Minibinder design against a bacterial thioesterase superfamily protein

Target sequence: MLVNNSLHRPLEVVLEIPVRTYDIDFIGIVSNIVYIRWLEDLRLKFLDEHWHLNQQIAQGYAPVLAGTEIEYKRPIKIIDQVIGRLWLSNLGRLKWTVQAEIFSNNELAAVASQKGAFVSLQNSRPIPIPEELKNKYLEHQKGNLKD

Starting minibinder, 94 residues: ENFDVTITYEDGDFTLDLTGLFPGITVTVPAEDNKTATVTVTDPDGSTKKVTVTNRKLPDPDGRTYELSVVLKTTDPDGDENYYAQNFTVTRPQ

The predicted pose of the binder on its target:
Amino acid sequence: MLVNNSLHRPLEVVLEIPVRTYDIDFIGIVSNIVYIRWLEDLRLKFLDEHWHLNQQIAQGYAPVLAGTEIEYKRPIKIIDQVIGRLWLSNLGRLKWTVQAEIFSNNELAAVASQKGAFVSLQNSRPIPIPEELKNKYLEHQKGNLKD
Amino acid sequence: ENFDVTITYEDGDFTLDLTGLFPGITVTVPAEDNKTATVTVTDPDGSTKKVTVTNRKLPDPDGRTYELSVVLKTTDPDGDENYYAQNFTVTRPQ
């Protein structure tokens, strides 16, 4: 017997994104490069909610971005209500991957994937994904994490 | 990227068909708190896929609501590991 289910993306963050006059290009839609800034804002919200950046820096490491893929599906205009969503899609030993969706007026306007690593601030070389983040993603995202 | 799964309930078990990631791979876990089931598949190129499903009973007036936590671990032929995680809330029928 089929049962209804509801999907929950662990550690997903949501951001209401203001569209500003200077985001608009001469055609009257949001410039493609502005989406890259919005993805950075979403990653910063993820860090603020789940993996506080100042504590990482105090421990001598920080995340770095290595790549971005984005597909623009519909134009966004200045009066649109824009919502961004971002979550960890997967974790390797050295690499993290996030995925994001940008909605305009409740319709999907862009999808993106971003990949990166964590690096030592002392020598700029990659370090393994911190075990606490991996544990938060795999085991403890489903409930009361002991934090 | 979604874990699209079809979930069925029969004879006290949830069965997850992971069509969104691995067509033809299913995992069956008891519809009871703190139960875990694991399936491992090895592909011809030597890569592996390990699916672990953990069942947790949620507070619910009817006692029929569960959270299924799905973790996929992949290992490619070069030995690189990757982890994907998603959760599903399900309600077993009466």

The site comprises the target's N-terminal stretch, the region around its Asn90 and Leu91, and its helix bearing Lys134, Tyr137 and Leu138. Binder strand 1 pairs with the backbone of target Met1 and Val3, while strand 7 pairs with target Ser6, His8 and Leu91 and rests against the helix. All structures and outcomes here are computed, not measured. Substitutions are always in the binder, and each mutant is made from and compared with the working design, the best so far.

1. Thr40 to Glu, Asn82 to Asp and Ala85 to Phe. Thr40 has no lasting contact, Asn82 hydrogen-bonds to target Asn90, Leu91 and Gly92, and Ala85 rests on target Tyr137, bonding to it through its backbone. The mutant is predicted to bind far worse and cannot be placed reliably. Phenylalanine may crowd the helix, or the charge on Asp82 may upset the hydrogen bonding.

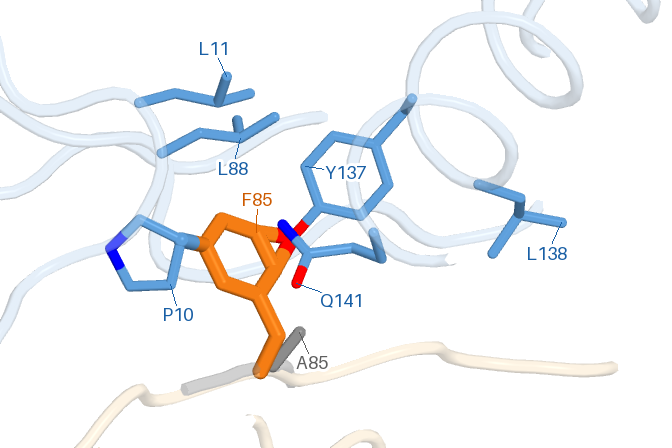
Ala85 to Phe near target Pro10, Tyr137 and Leu138, with the old side chain gray, the new one orange and target residues blue. Here and below, any dashes link polar atoms that lie close in one sampled model; the text goes by what most predictions agree on, which may be fewer bonds.

2. Tyr9 to Met, Glu81 to Leu and Ala85 to Tyr. Tyr9 pairs with the backbone of target Met1, Glu81 grazes target Leu91 through Arg93, and Ala85 meets target Tyr137. The set is predicted to be strongly deleterious, with no dependable binding mode. This second aromatic at position 85 suggests limited room there, though the other substitutions may contribute.

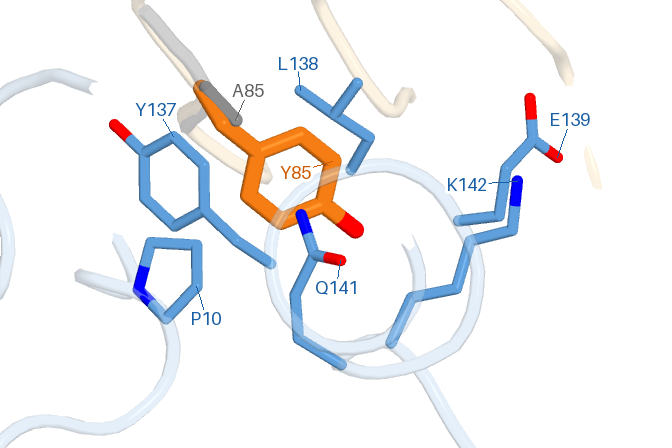
Ala85 to Tyr, overlaid on the earlier pose, near target Pro10 and Tyr137.

3. Ser69 to Asp, Tyr83 to Met and Thr89 to His. Ser69 has no regular partner, Tyr83 lies against target Lys134 and Leu138, and Thr89 hydrogen-bonds to target His8. Both of the latter also pair with target backbone. The mutant is predicted to bind worse. Its placement is uncertain, but losing the aromatic ring against the helix is one plausible cost.

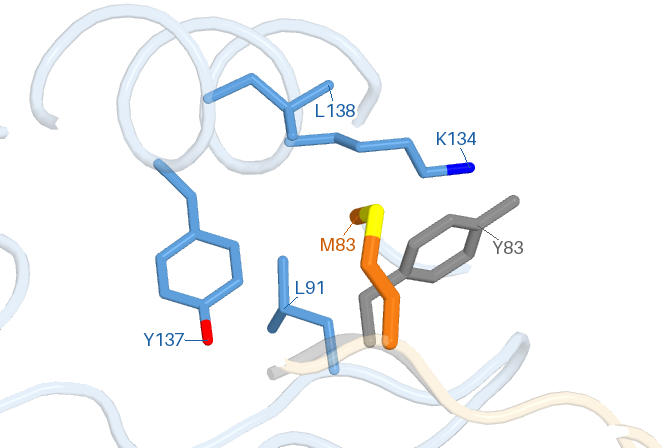
Tyr83 to Met beside target Leu91, Lys134 and Leu138.

4. Glu1 to Leu, Val5 to Leu and Ile7 to Ala. Glu1's backbone bonds to target Gln99, Val5 brushes target Asn5, and Ile7 contacts target Val3 and Asn5. The combination is predicted to be neutral and is not kept. Leu1 loses its contact and Leu5 remains marginal. Ala7 gives up the packing but retains the backbone bond to target Val3, which may be what matters here.

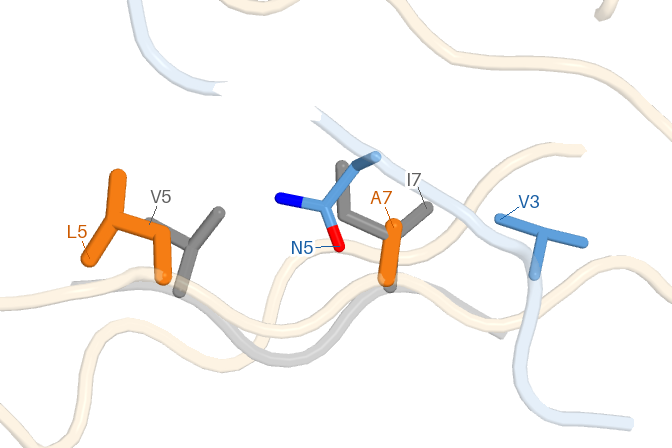
Ile7 to Ala and Val5 to Leu beside target Val3 and Asn5.

5. Asn2 to Arg and Asn82 to Asp. Asn2 just reaches target Arg9, while Asn82 bonds to target Asn90 and the adjoining backbone. The pair is predicted to be deleterious, leaving the complex poorly defined. Aspartate lacks asparagine's side-chain hydrogen-bond donor, a likely cost, although target Arg9 could also repel the new arginine.

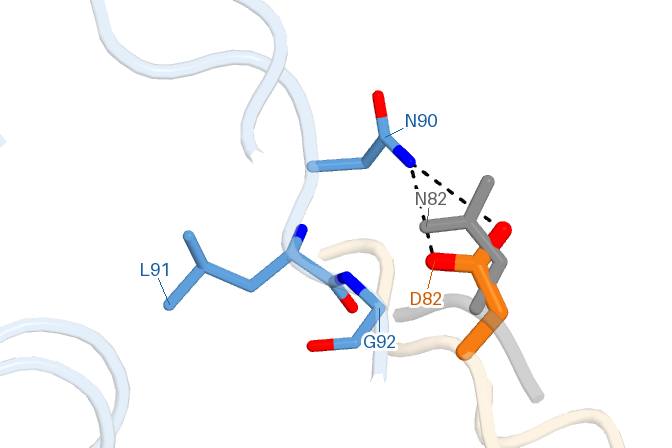
Asn82 to Asp beside target Asn90, Leu91 and Gly92.

6. Pro59 to Asp and Phe88 to Arg. Pro59 sits in a loop without lasting contact, and Phe88 leans on target Leu7. This mutant is predicted to bind better and becomes the working design. Arg88 still covers target Leu7 and adds a hydrogen bond to target Asn5, while Asp59 gains no partner. Arginine's aliphatic stem and polar tip probably suit this mixed surface, though its effect is not isolated.

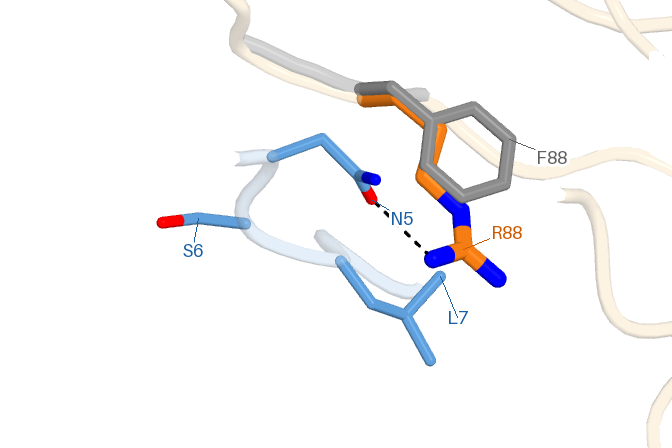
Phe88 to Arg beside target Asn5, Ser6 and Leu7.

7. Asp13 to Lys in strand 2, with Leu21 to Asp and Leu58 to Met in loops. None of the old residues consistently touches the target. The set is predicted to be beneficial and is carried forward. The new residues make no lasting contacts either, so contacts do not explain the gain.

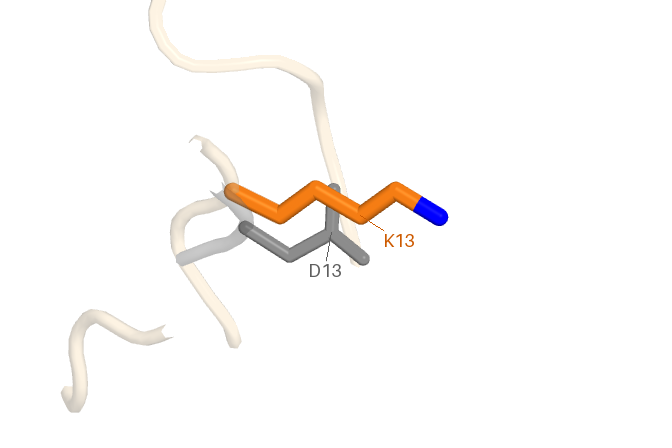
Asp13 to Lys, with no target residue near enough to show.

8. Val71 to Tyr and Asn82 to Ile. Val71, in strand 6, touches target Leu138, and Asn82 bonds to target Asn90 through Gly92. The mutant is predicted to bind much worse, and no reliable complex emerges. Isoleucine cannot make side-chain hydrogen bonds, and tyrosine may be too large for valine's place. Either could be responsible.

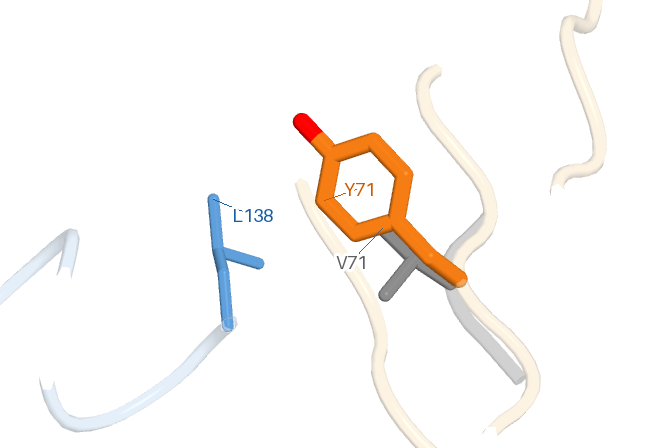
Val71 to Tyr, overlaid on the earlier pose, beside target Leu138.

9. Thr6 to Glu and Ser69 to Leu. Thr6, in strand 1, grazes target Leu2, and Ser69, in strand 6, now contacts target His140. The pair is predicted to bind worse. Glu6 settles against target Leu2, Leu69 meets target Gln141, and binder Thr91 pairs with the backbone of target Asn4. Binder Asn87 loses its hydrogen bond to target His140. A carboxylate against nonpolar leucine may be unfavorable.

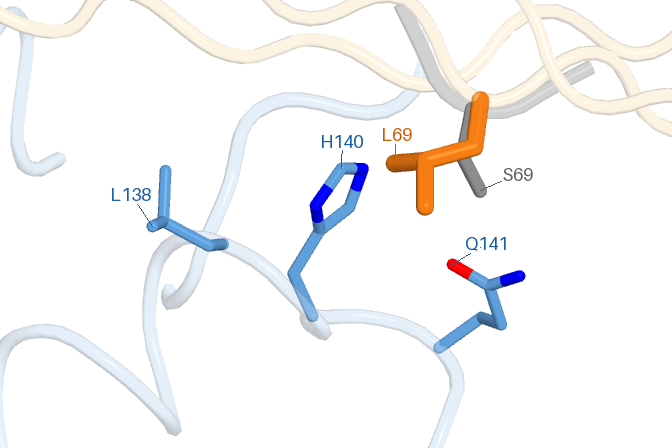
Ser69 to Leu near target Leu138, His140 and Gln141.

10. Thr6 to Glu, Ser69 to Leu and Lys73 to Gln. Thr6 and Ser69 adjoin target Leu2 and His140 respectively, while Lys73 has no regular partner. The set is predicted to be deleterious. Glu6 only brushes target Leu2, Leu69 meets target Glu139, and binder Glu67 reaches target Gln141 and Lys142. Binder Thr91 and Asn87 change as in mutant 9. Gln73 stays off the interface, so the shared substitutions probably carry the cost.

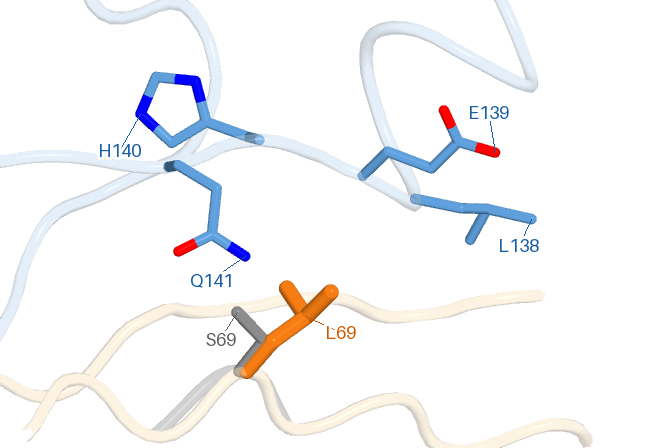
Ser69 to Leu near target Glu139, His140 and Gln141.

11. Thr8 to Tyr, Asp59 to Ile and Ala85 to Gly. Thr8 lies against target Met1 and Leu2, Asp59 skims target Lys146, and Ala85 rests on target Tyr137. The mutant is predicted to bind far worse, with no settled placement. Glycine removes a packing methyl and may loosen strand 7, but the other substitutions could share the blame.

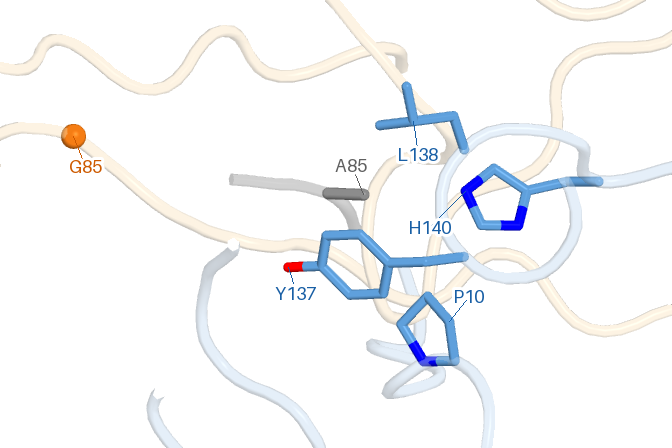
Ala85 to Gly, overlaid on the earlier pose, near target Pro10 and Tyr137.

12. Ile7 to Val, Asn82 to Leu and Gln86 to Tyr. Ile7 contacts target Val3 and Asn5, Asn82 bonds around target Asn90, and Gln86 touches target Leu7. Together they are predicted to be strongly deleterious, and the binding mode is unresolved. Since alanine is tolerated at position 7 in mutant 4, the lost Asn82 bonds or the bulk of Tyr86 are likelier causes.

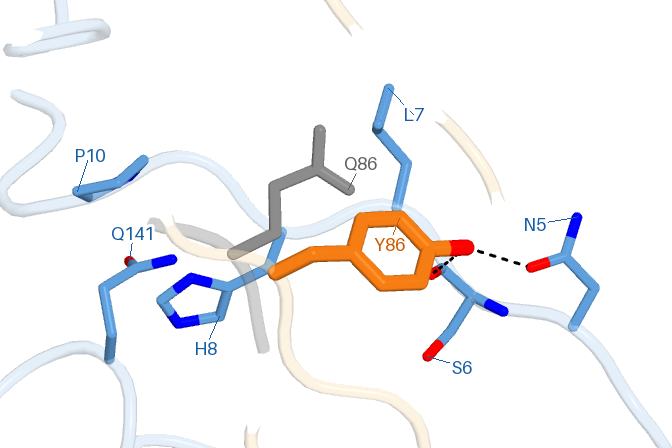
Gln86 to Tyr near target Leu7, His8 and Pro10.

13. Asn2 to Gln, Leu18 to Ile and Ser69 to Leu. Asn2 grazes target Ser89 and Gln99, Leu18 has no lasting contact, and Ser69 touches target His140. The mutant is predicted to bind better and becomes the working design. Gln2 and Ile18 lie off the interface, while Leu69 covers target Glu139 and His140. That histidine loses its bond to binder Asn87 but gains bonds to binder Glu67 and the Thr54 backbone, plus packing with binder Arg56. This rearrangement may explain the gain. Leu69 also occurs in mutants 9 and 10, so either its effect depends on context or Glu6 is the liability there.

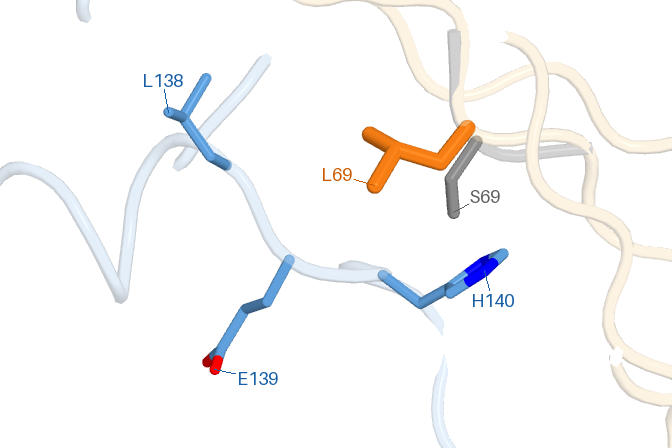
Ser69 to Leu near target Leu138, Glu139 and His140.

14. Asp59 to Pro, Ala85 to Phe and Gln86 to Asn. Asp59 skims target Asn144 through Lys146, Ala85 meets target Tyr137, and Gln86 meets target Leu7. The set is predicted to be highly deleterious and yields no trustworthy placement. The starting design accommodates Pro59, so crowding at position 85 is again the main suspect, with the shorter Asn86 possibly contributing.

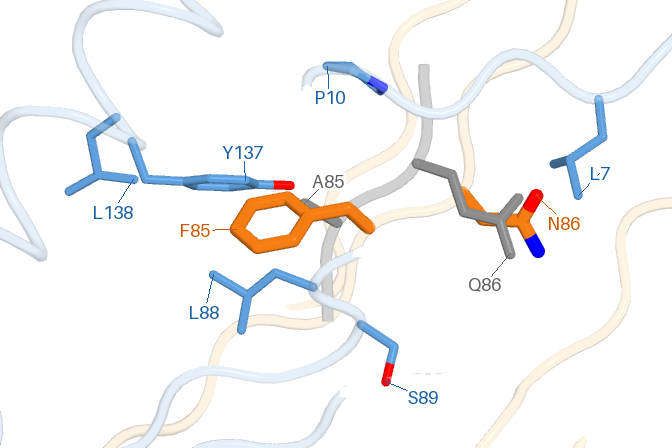
Ala85 to Phe and Gln86 to Asn near target Leu7, Pro10 and Tyr137.

15. Thr89 to Ser and Val90 to Ser. Thr89 bonds to target Ser6 and His8, and Val90 nestles against target Val3 and Asn5. The mutant is predicted to bind far worse, and its contacts are uncertain. Removing two beta-branched side chains probably weakens both the strand and its packing.

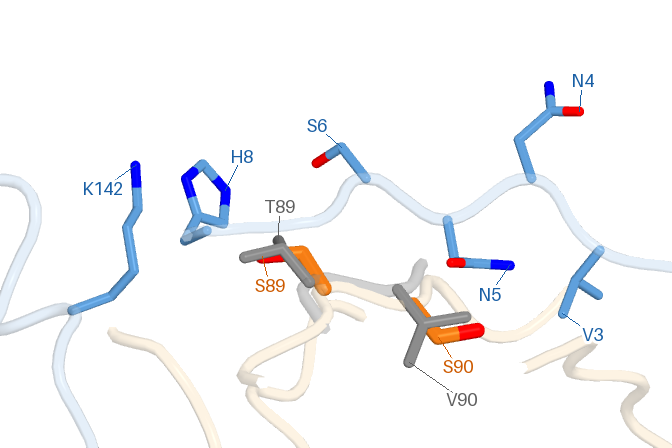
Thr89 to Ser and Val90 to Ser, overlaid on the earlier pose, near target Val3, Asn5, Ser6 and His8.

The best design overall is mutant 13, which has a confidently modelled interface and is predicted to bind far better than the start. It carries Asn2 to Gln, Asp13 to Lys, Leu18 to Ile, Leu21 to Asp, Leu58 to Met, Pro59 to Asp, Ser69 to Leu and Phe88 to Arg.

Final sequence: EQFDVTITYEDGKFTLDITGDFPGITVTVPAEDNKTATVTVTDPDGSTKKVTVTNRKMDDPDGRTYELLVVLKTTDPDGDENYYAQNRTVTRPQ

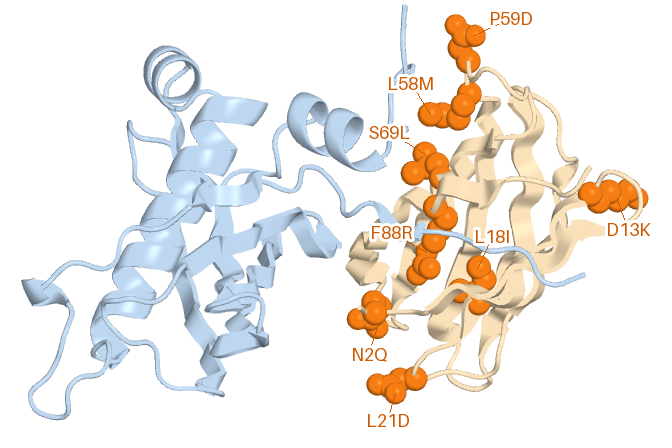
The final complex, with the target pale blue, the binder pale orange and side chains that differ from the start as orange spheres.

The predictions favor a binder whose strands 1 and 7 pair with the target's N-terminal backbone. Because substitutions come in groups, preferences at single positions are inferences. Strand 7 appears to need an amide at 82 for target Asn90, an aromatic at 83 against the helix, alanine at 85 against target Tyr137, and beta-branched residues at 89 and 90. Arginine at 88 suits target Asn5 and Leu7, and compact Val71 suits target Leu138. Leucine at 69 is favored where neighboring binder residues also engage target His140, while position 7 tolerates a smaller side chain. The predictions disfavor designs with aromatics or glycine at 85, acidic or aliphatic residues at 82, serines at both 89 and 90, or Glu6 combined with Leu69.